The target is a type II toxin-antitoxin system VapC family toxin from bacteria.

Target sequence: MNLLLDTHALIWFLEGDDSLSVAAKEHIENPENINFVSVATFWEIAIKVSLNKLTMQMALHDFKQTIWENGLEVLPISIEHALFVSQLPFHHRDPFDRILIAQATIDNMAIVSRDKAMQFYNVKTVW

Starting antibody Fv, with its heavy (HC) and light (LC) chains each numbered sequentially: VH: EVTLKESGPALVKPTQTLTLTCTFSGFSRHIVYIRGGWIRQPPGKALEWLANIYSLDQKYYNPSLKNRLTISKDTSKNQVVLTMTNMDPVDTATYYCARAIRRIFGVWGQGTMVTVSS VL: DIQMTQSPSSLSASVGDRVTITCLASEDINNRLAWYQQKPGKAPKLLIYAASDLQSGVPSRFSGSGSGTDYTLTISSLQPEDFATYYCQQAYSSSVTFGGGTKVEIK

The predicted pose of the binder on its target:
């Protein structure tokens, strides 16, 4: 199963935070699953750190290596991903969440997210 | 920076059980997840994978050795343990533990030489 | 089990040479391929993962390529510290397998 982690799920996983649900942890830690992190998530984190709205336990320059060392793969954003956002109903207004939904839909992935609004889209969610 | 170190006997007699311990250390804050594997290398020969263990106790074994291998972990001690039964002189090898990144090994211990002879 | 066939089993080369090592999988492994370097008396060191991705701290003269069943490790300009044995490893199956190794020696 291909999993796409949202920003909170990623941070909680990397930091070992108990806010990550048992079901999410079980899916991410299953070696038969492939875990992806969107380039959009890196961009969101960079913005929030630059605005002092997010504090991380690790330095940002180590972040890509930390993703790799935890068996996570980076998912680039295609033109198809970006254009698909225009077809999404406005259950979500956050552009970072909207691109994740587009990527998960196009690439047939399940989204790992606590956000119940994800359930209004035609995407599989794990929490 | 994560480091791994193997410990166990250097000499084992035929038919005995080998127990090897791999200790993980050097995390900057705390060890979040222990994922490890064991690989051996007979003198002058290729690498041979033995077993992997993941954070929720998922275990995978080399099929040709499955009946002789047991892998376990002790998260309180940051250790991964390999047990191999019915040792034979052909099992003489350097035994490595390694940190698993899925099915790839990103960090290796220095290895421990195990000689099986009467 | 997925069998991994490396060639050549050994080669001799001079400093500055381009060196190419091949690895054939018995079935499609979807780029789930790693390369390791091992010097005598030392543990293996990861060079490349996912067929072509360079591990942190590995010199850029190392590169990986290929797809499907056919994979290649290239050293663009061989250095004295590169004389070692190289192993490929498939990471597609839960039953991990290594190639037989390629020993790179000074000419």
């Amino acid at each position: 199963m291909n999993l796409l982690l949202d920003t909170h799920a990623l941070i909680w996983f990397l930091e070992g935070d108990d806010s990550l649900s048992v079901a999410a942890k079980e899916h991410i830690e299953n070696p038969e699953n492939i875990n992806f992190v969107s380039v959009a998530t890196f961009w969101e984190i960079a913005i929030k750190v630059s605005l002092n709205k997010l504090t991380m336990q690790m330095a940002l320059h180590d972040f890509k290596q930390t993703i790799w060392e935890n068996g996570l793969e980076v998912l680039p954003i295609s033109i198809e991903h970006a254009l698909f956002v225009s077809q999404l109903p406005f259950h979500h207004r956050d552009p970072f969440d909207r691109i994740l939904i587009a990527q998960a839909t196009i690439d047939n992935m399940a989204i790992v997210s606590r956000d119940k609004a994800m359930q209004f889209y035609n995407v599989k969610t794990v929490w | 920076e994560v480091t791994l170190k193997e410990s166990g006997p250097a000499l084992v007699k035929p038919t005995q059980t080998l127990t090897l311990t791999c200790t993980f250390s050097g995390f900057s804050r705390h060890i979040v997840y222990i994922r490890g594997g064991w690989i051996r290398q007979p003198p002058g020969k290729a690498l041979e994978w033995l077993a992997n263990i993941y954070s929720l106790d998922q275990k995978y074994y080399n099929p040709s050795l499955k009946n002789r291998l047991t892998i376990s972990k002790d998260t309180s001690k940051n250790q991964v343990v390999l047990t191999m039964t019915n040792m034979d002189p052909v099992d003489t090898a350097t035994y490595y533990c390694a940190r698993a990144i899925r099915r790839i090994f990103g960090v290796w211990g220095q290895g421990t030489m195990v000689t099986v002879s009467s | 089990d997925i069998q991994m066939t490396q060639s050549p089993s050994s080669l001799s080369a001079s400093v500055g040479d381009r060196v190419t090592i091949t690895c054939l999988a018995s079935e499609d492994i979807n780029n789930r391929l790693a390369w390791y370097q091992q010097k005598p008396g030392k543990a293996p060191k990861l060079l490349i993962y996912a067929a072509s991705d360079l591990q942190s701290g590995v010199p850029s003269r190392f590169s990986g390529s290929g797809s499907g069943t056919d994979y290649t490790l290239t050293i663009s300009s061989l250095q004295p510290e590169d004389f070692a044995t190289y192993y490929c490893q498939q990471a597609y199956s839960s039953s991990v397998t290594f190639g037989g190794g390629t020993k790179v020696e000074i000419k």

Every structure and binding effect described here is computed rather than measured.

## Trial 1: HC Ile101

Leucine in place of HC Ile101, in CDR-H3, is predicted to be highly damaging relative to the starting design, our initial reference. Isoleucine rests against the target's Trp68 and Glu69, while the leucine variant cannot be placed reliably. The two side chains differ only in branching, which suggests that shape matters here.

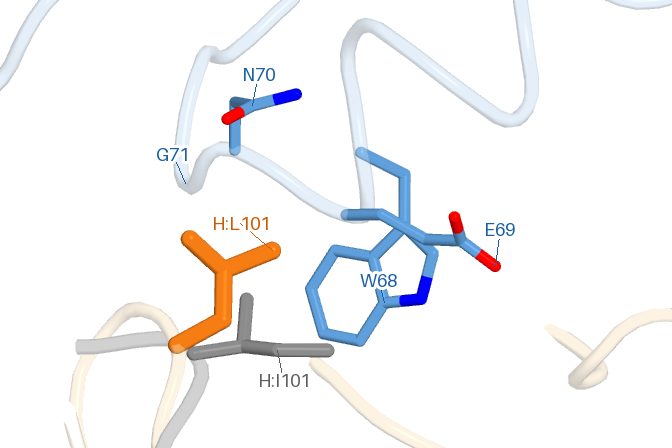
Leucine (orange) in place of HC Ile101 (gray), laid onto the reference pose, with target Trp68 and Glu69 in blue. The close-ups each come from a single predicted structure, whose polar contacts are dashed; the text counts only contacts that most of the models share.

## Trial 2: HC Tyr33

Phenylalanine in place of HC Tyr33, in CDR-H1, ranks far lower than the reference. Tyrosine lies against target Phe13 and hydrogen-bonds to its backbone. Phenylalanine lacks the hydroxyl for that bond, a plausible cause, although the variant's binding geometry is uncertain.

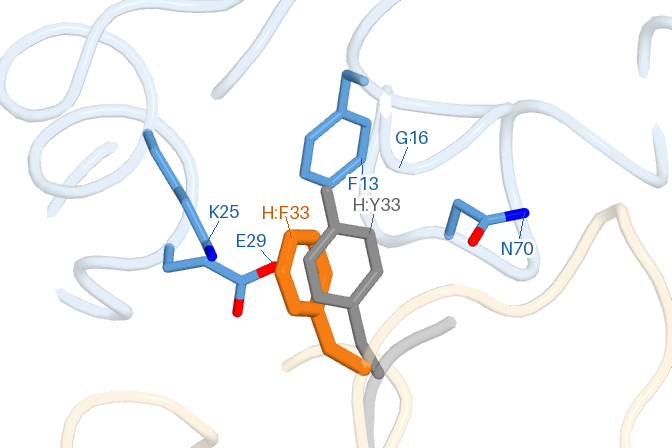
Phenylalanine in place of HC Tyr33, with target Phe13, Lys25 and Glu29.

## Trial 3: HC Ser55

Leucine in place of HC Ser55, in CDR-H2, is expected to reduce affinity sharply. The small serine touches target Glu29 and hydrogen-bonds to it. No dependable pose emerges for the variant, but a bulky hydrocarbon probably makes a poor neighbor for that carboxylate.

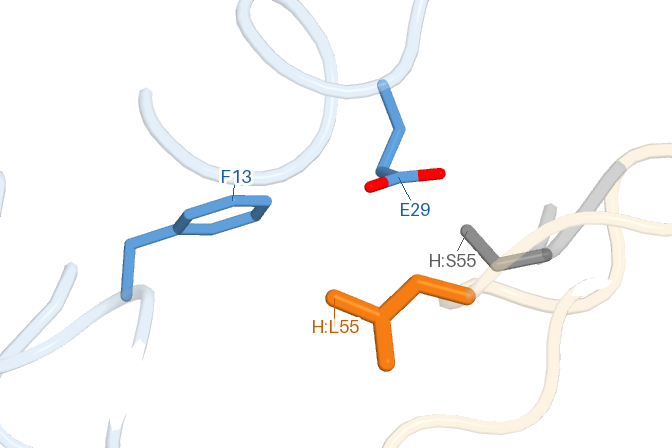
Leucine in place of HC Ser55, with target Phe13 and Glu29.

## Trial 4: HC Arg103

Histidine in place of HC Arg103, in CDR-H3, is predicted to diminish binding. Arginine forms a salt bridge with target Glu32, whereas the shorter, mostly neutral histidine leans on target Pro31. LC Gln55 and LC Ser56 also pick up contacts with target Gln65. The polar ring may suit the proline poorly, but the contacts leave the cause open.

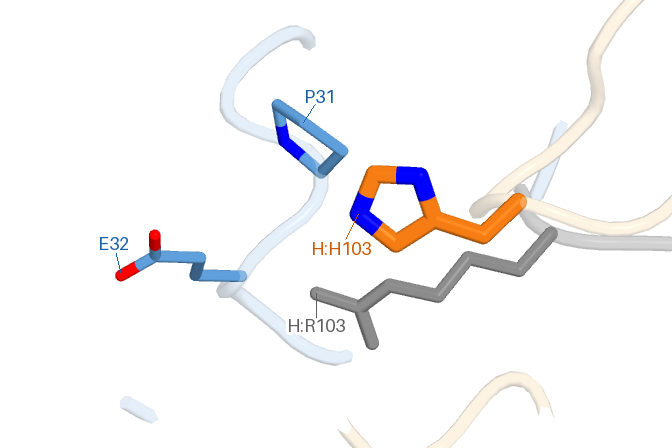
Histidine in place of HC Arg103, with target Pro31 and Glu32.

## Trial 5: HC Ile104

Leucine in place of HC Ile104, in CDR-H3, ranks higher and becomes the reference. Isoleucine touches target Trp68, yet leucine makes no consistent target contact in this model. Meanwhile, LC Gln55 switches from hydrogen-bonding with Trp68 to lying against it. These changes do not readily explain the gain.

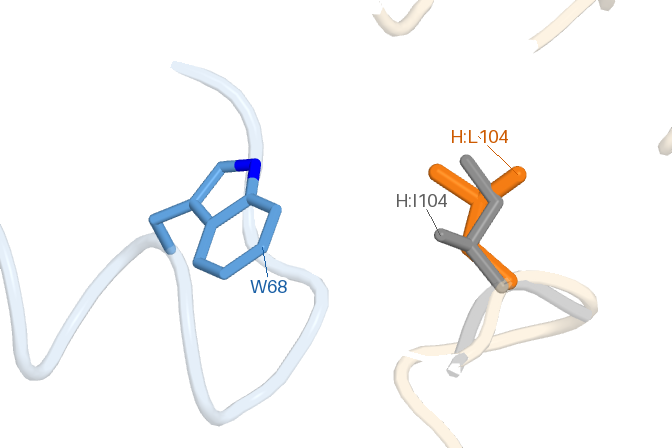
Leucine in place of HC Ile104, with target Trp68.

## Trial 6: HC Tyr33 and HC Tyr54

With valine in place of HC Tyr33 and isoleucine in place of HC Tyr54, the design is expected to be a much weaker binder. The first tyrosine engages target Phe13, and the second, in CDR-H2, covers target Pro31. The variant finds no convincing placement. Losing two broad aromatic surfaces is a likely cause, though their effects cannot be separated.

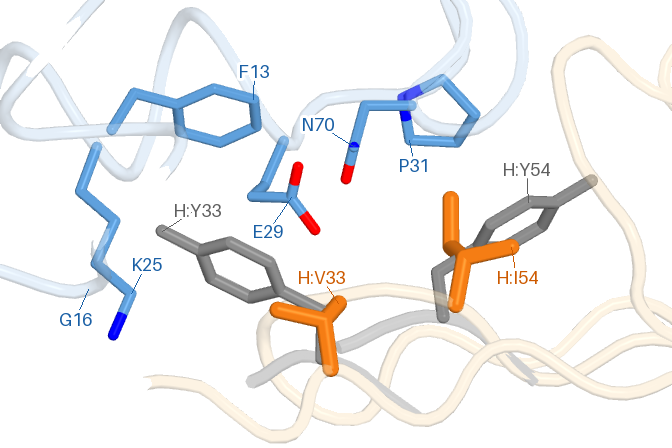
Valine in place of HC Tyr33 and isoleucine in place of HC Tyr54, laid onto the reference pose, with target Phe13 and Pro31.

## Trial 7: HC Ile101

Arginine in place of HC Ile101 ranks lower than the reference. It keeps the contact with target Trp68, adds a hydrogen bond to that residue's backbone and reaches target Gly71, but gives up Glu69. Isoleucine's compact fit across Trp68 and Glu69 seems to be worth more than the extra bond.

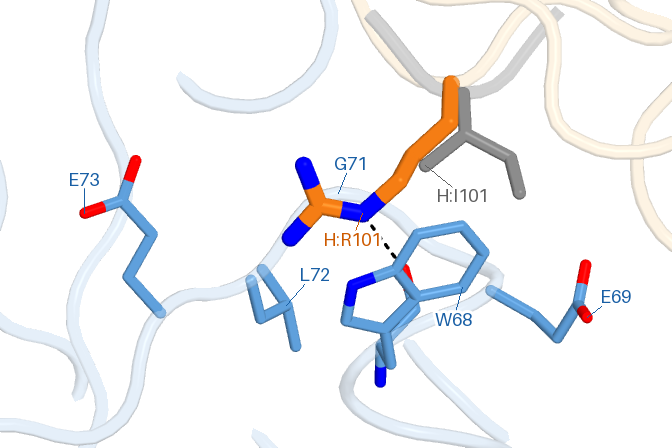
Arginine in place of HC Ile101, with target Trp68, Glu69 and Gly71.

## Trial 8: HC Ser55

Leucine in place of HC Ser55, now on the reference carrying HC Leu104, is again predicted to be severely damaging. Leucine cannot reproduce serine's side-chain hydrogen bond to target Glu29, and the complex is once more unresolved. The repeat supports a preference for a small polar residue here.

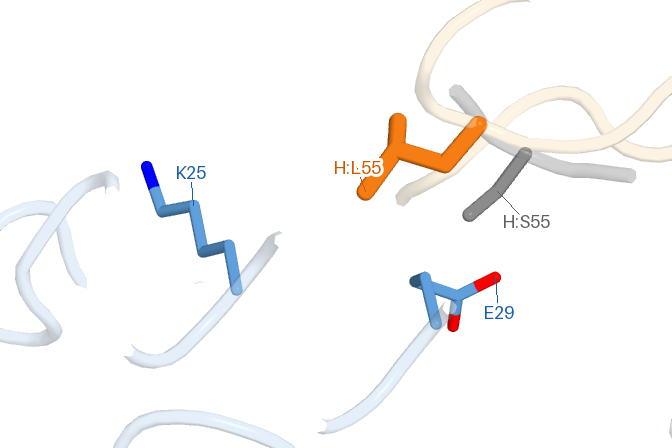
Leucine in place of HC Ser55, with target Lys25 and Glu29.

## Trial 9: HC Gln58 and LC Arg32

Histidine in place of HC Gln58, together with tyrosine in place of LC Arg32, is predicted to be tolerated, ranking about level with the reference, which stays. In CDR-H2, histidine loses glutamine's hydrogen bond to the target's Glu29 backbone but sits against Asn30 and Pro31. In CDR-L1, tyrosine gives up a salt bridge with target Glu73 and only grazes that residue and Ile34.

Elsewhere, HC Arg102 leaves target Gly71, and HC Tyr60 gains a hydrogen bond to target Glu32. Gains and losses may roughly cancel.

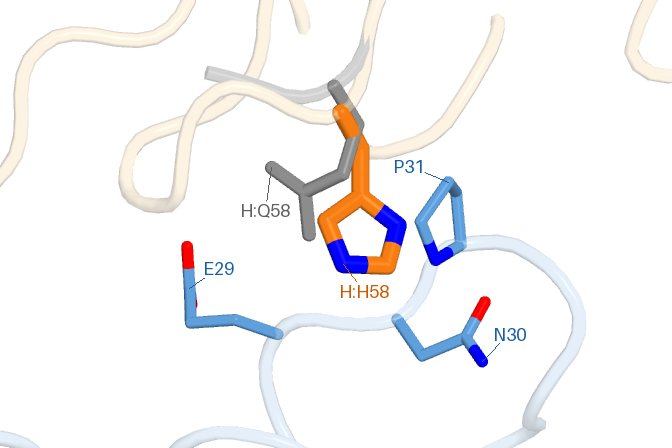
Histidine in place of HC Gln58, with target Glu29, Asn30 and Pro31.

## Trial 10: HC Arg102 and LC Gln55

Valine in place of HC Arg102 and lysine in place of LC Gln55 are together expected to reduce affinity greatly. The long CDR-H3 arginine hydrogen-bonds to the target's Asn33 backbone and touches its Ile34 and Gly71, while valine reaches only Gly71. In CDR-L2, lysine meets target Trp68 as glutamine does, and HC Tyr33 gains contact with target Lys25. Losing arginine's reach is a plausible cause, but neither replacement is tested alone.

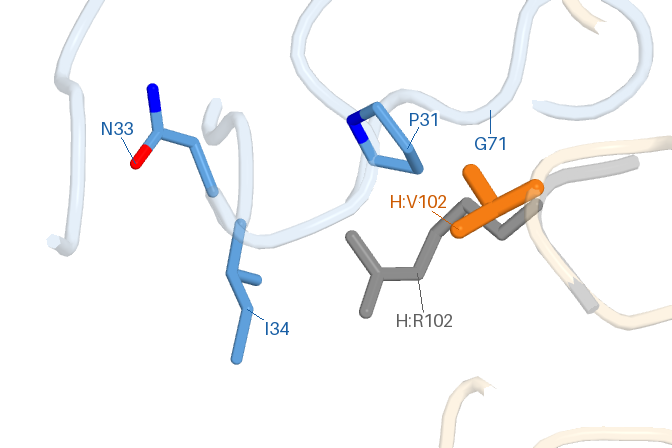
Valine in place of HC Arg102, with target Asn33, Ile34 and Gly71.

## Trial 11: HC Tyr33

Leucine in place of HC Tyr33 ranks far lower. It touches target Phe13 and Glu29 but lacks the bond to the Phe13 backbone. HC Arg35 also loses its links to target Glu29 and Asn70, and HC Leu56 parts from target Lys25. New contacts with target Glu32 and Trp68 apparently cannot compensate. As with phenylalanine, the result suggests that tyrosine's hydroxyl helps anchor this region.

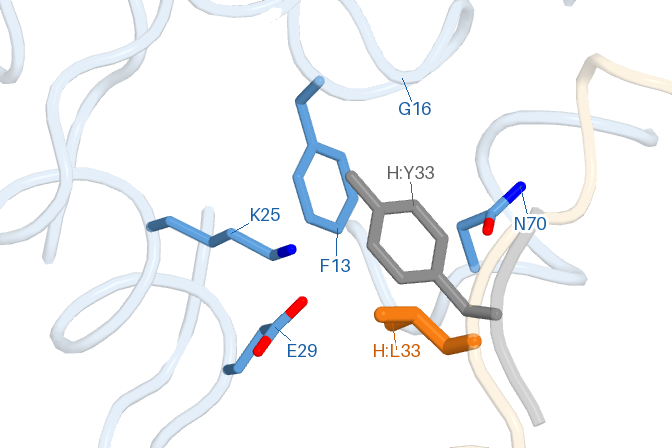
Leucine in place of HC Tyr33, with target Phe13, Glu29 and Asn70.

## Trial 12: HC Ile34

Leucine in place of HC Ile34, in CDR-H1, is predicted to be advantageous and is carried into the reference. Neither residue keeps up any contact with the target. Elsewhere, HC Tyr60 gains a hydrogen bond to target Glu32, and HC Arg102 loses touch with target Gly71. The effect is presumably indirect, perhaps through the seating of the neighboring HC Tyr33 and HC Arg35.

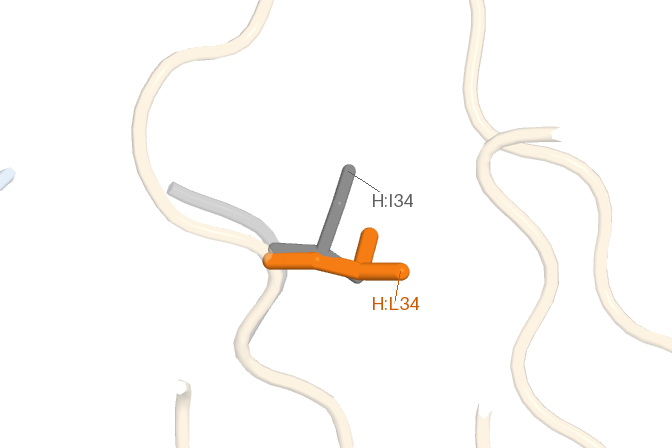
Leucine in place of HC Ile34, with no target residue near enough to show.

## Trial 13: HC Arg35 and LC Ser94

Combining phenylalanine in place of HC Arg35 with tyrosine in place of LC Ser94 is predicted to diminish binding drastically. The CDR-H1 arginine forms a salt bridge with target Glu29 and a hydrogen bond with target Asn70, while the CDR-L3 serine only brushes target Glu32. The variant has no trustworthy pose. Phenylalanine can make neither of arginine's bonds, though tyrosine's bulk could also contribute.

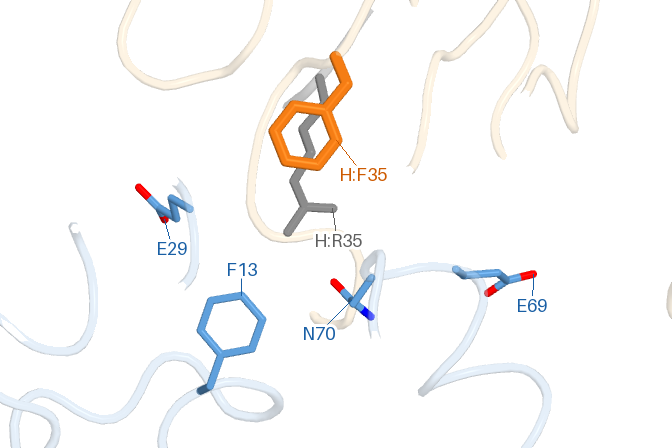
Phenylalanine in place of HC Arg35, with target Glu29 and Asn70.

## Trial 14: HC Arg103 and LC Gln55

Leucine in place of both HC Arg103 and LC Gln55 is predicted to boost binding, and the pair is kept. HC Leu103 trades the salt bridge with target Glu32 for contact with Pro31, and LC Leu55 lies against target Trp68, as glutamine does. Both put hydrocarbon beside a largely nonpolar ring, which may explain the gain, though neither can be credited alone.

HC Ser55 adds a backbone hydrogen bond with target Glu29, HC Arg99 settles against target Glu69, and LC Arg32 meets target Ile34. In exchange, HC Tyr33, HC Gln58 and HC Tyr60 shed contacts with target Glu29, Pro31 and Glu32, respectively.

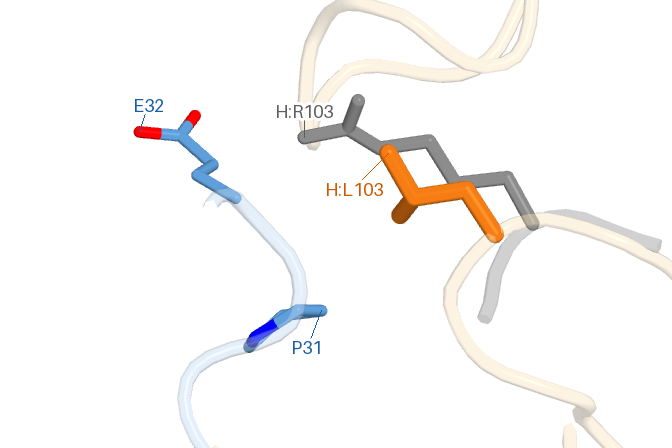
Leucine in place of HC Arg103, with target Pro31 and Glu32.

## What this target wants

The best design overall carries HC Leu34, HC Leu103, HC Leu104 and LC Leu55. It ranks far higher than the start, and its interface is predicted with confidence.

Its sequence: VH: EVTLKESGPALVKPTQTLTLTCTFSGFSRHIVYLRGGWIRQPPGKALEWLANIYSLDQKYYNPSLKNRLTISKDTSKNQVVLTMTNMDPVDTATYYCARAIRLLFGVWGQGTMVTVSS VL: DIQMTQSPSSLSASVGDRVTITCLASEDINNRLAWYQQKPGKAPKLLIYAASDLLSGVPSRFSGSGSGTDYTLTISSLQPEDFATYYCQQAYSSSVTFGGGTKVEIK

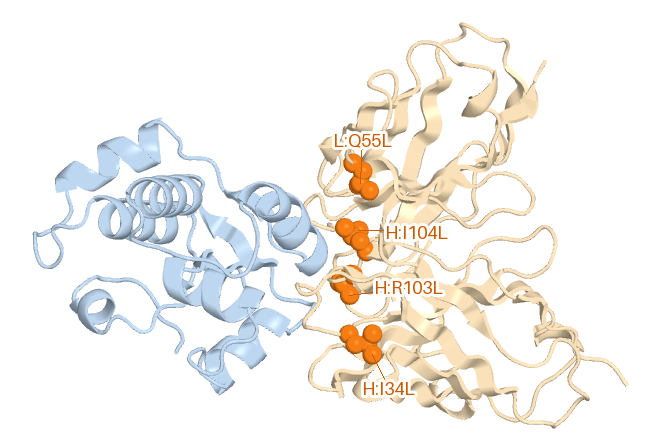
The whole final complex, with the target pale blue, the binder pale orange and side chains that differ from the start as orange spheres.

The predictions favor specific polar partners around target Phe13 and Glu29: a tyrosine with its hydroxyl at HC 33, a positively charged arginine at HC 35 and a small hydrogen-bonding serine at HC 55. A long arginine at HC 102 reaches the target's backbone around Pro31. The case for both arginines rests on paired replacements.

Around target Trp68 and Pro31, they favor well-shaped hydrophobic side chains. In the final model, HC Ile101, HC Leu104, LC Leu46, LC Tyr49 and LC Leu55 gather around Trp68, while HC Tyr54, HC Tyr60 and HC Leu103 meet Pro31. The salt bridges to target Glu32 and Glu73 appear dispensable in some combinations, and leucine is preferred at HC 34 without a direct contact.

The predictions argue against removing the hydroxyl at HC 33, adding hydrophobic bulk at HC 55, or putting histidine at HC 103. They also discourage treating similar residues as interchangeable: leucine in place of isoleucine ranks higher at HC 34 and HC 104, but far lower at HC 101.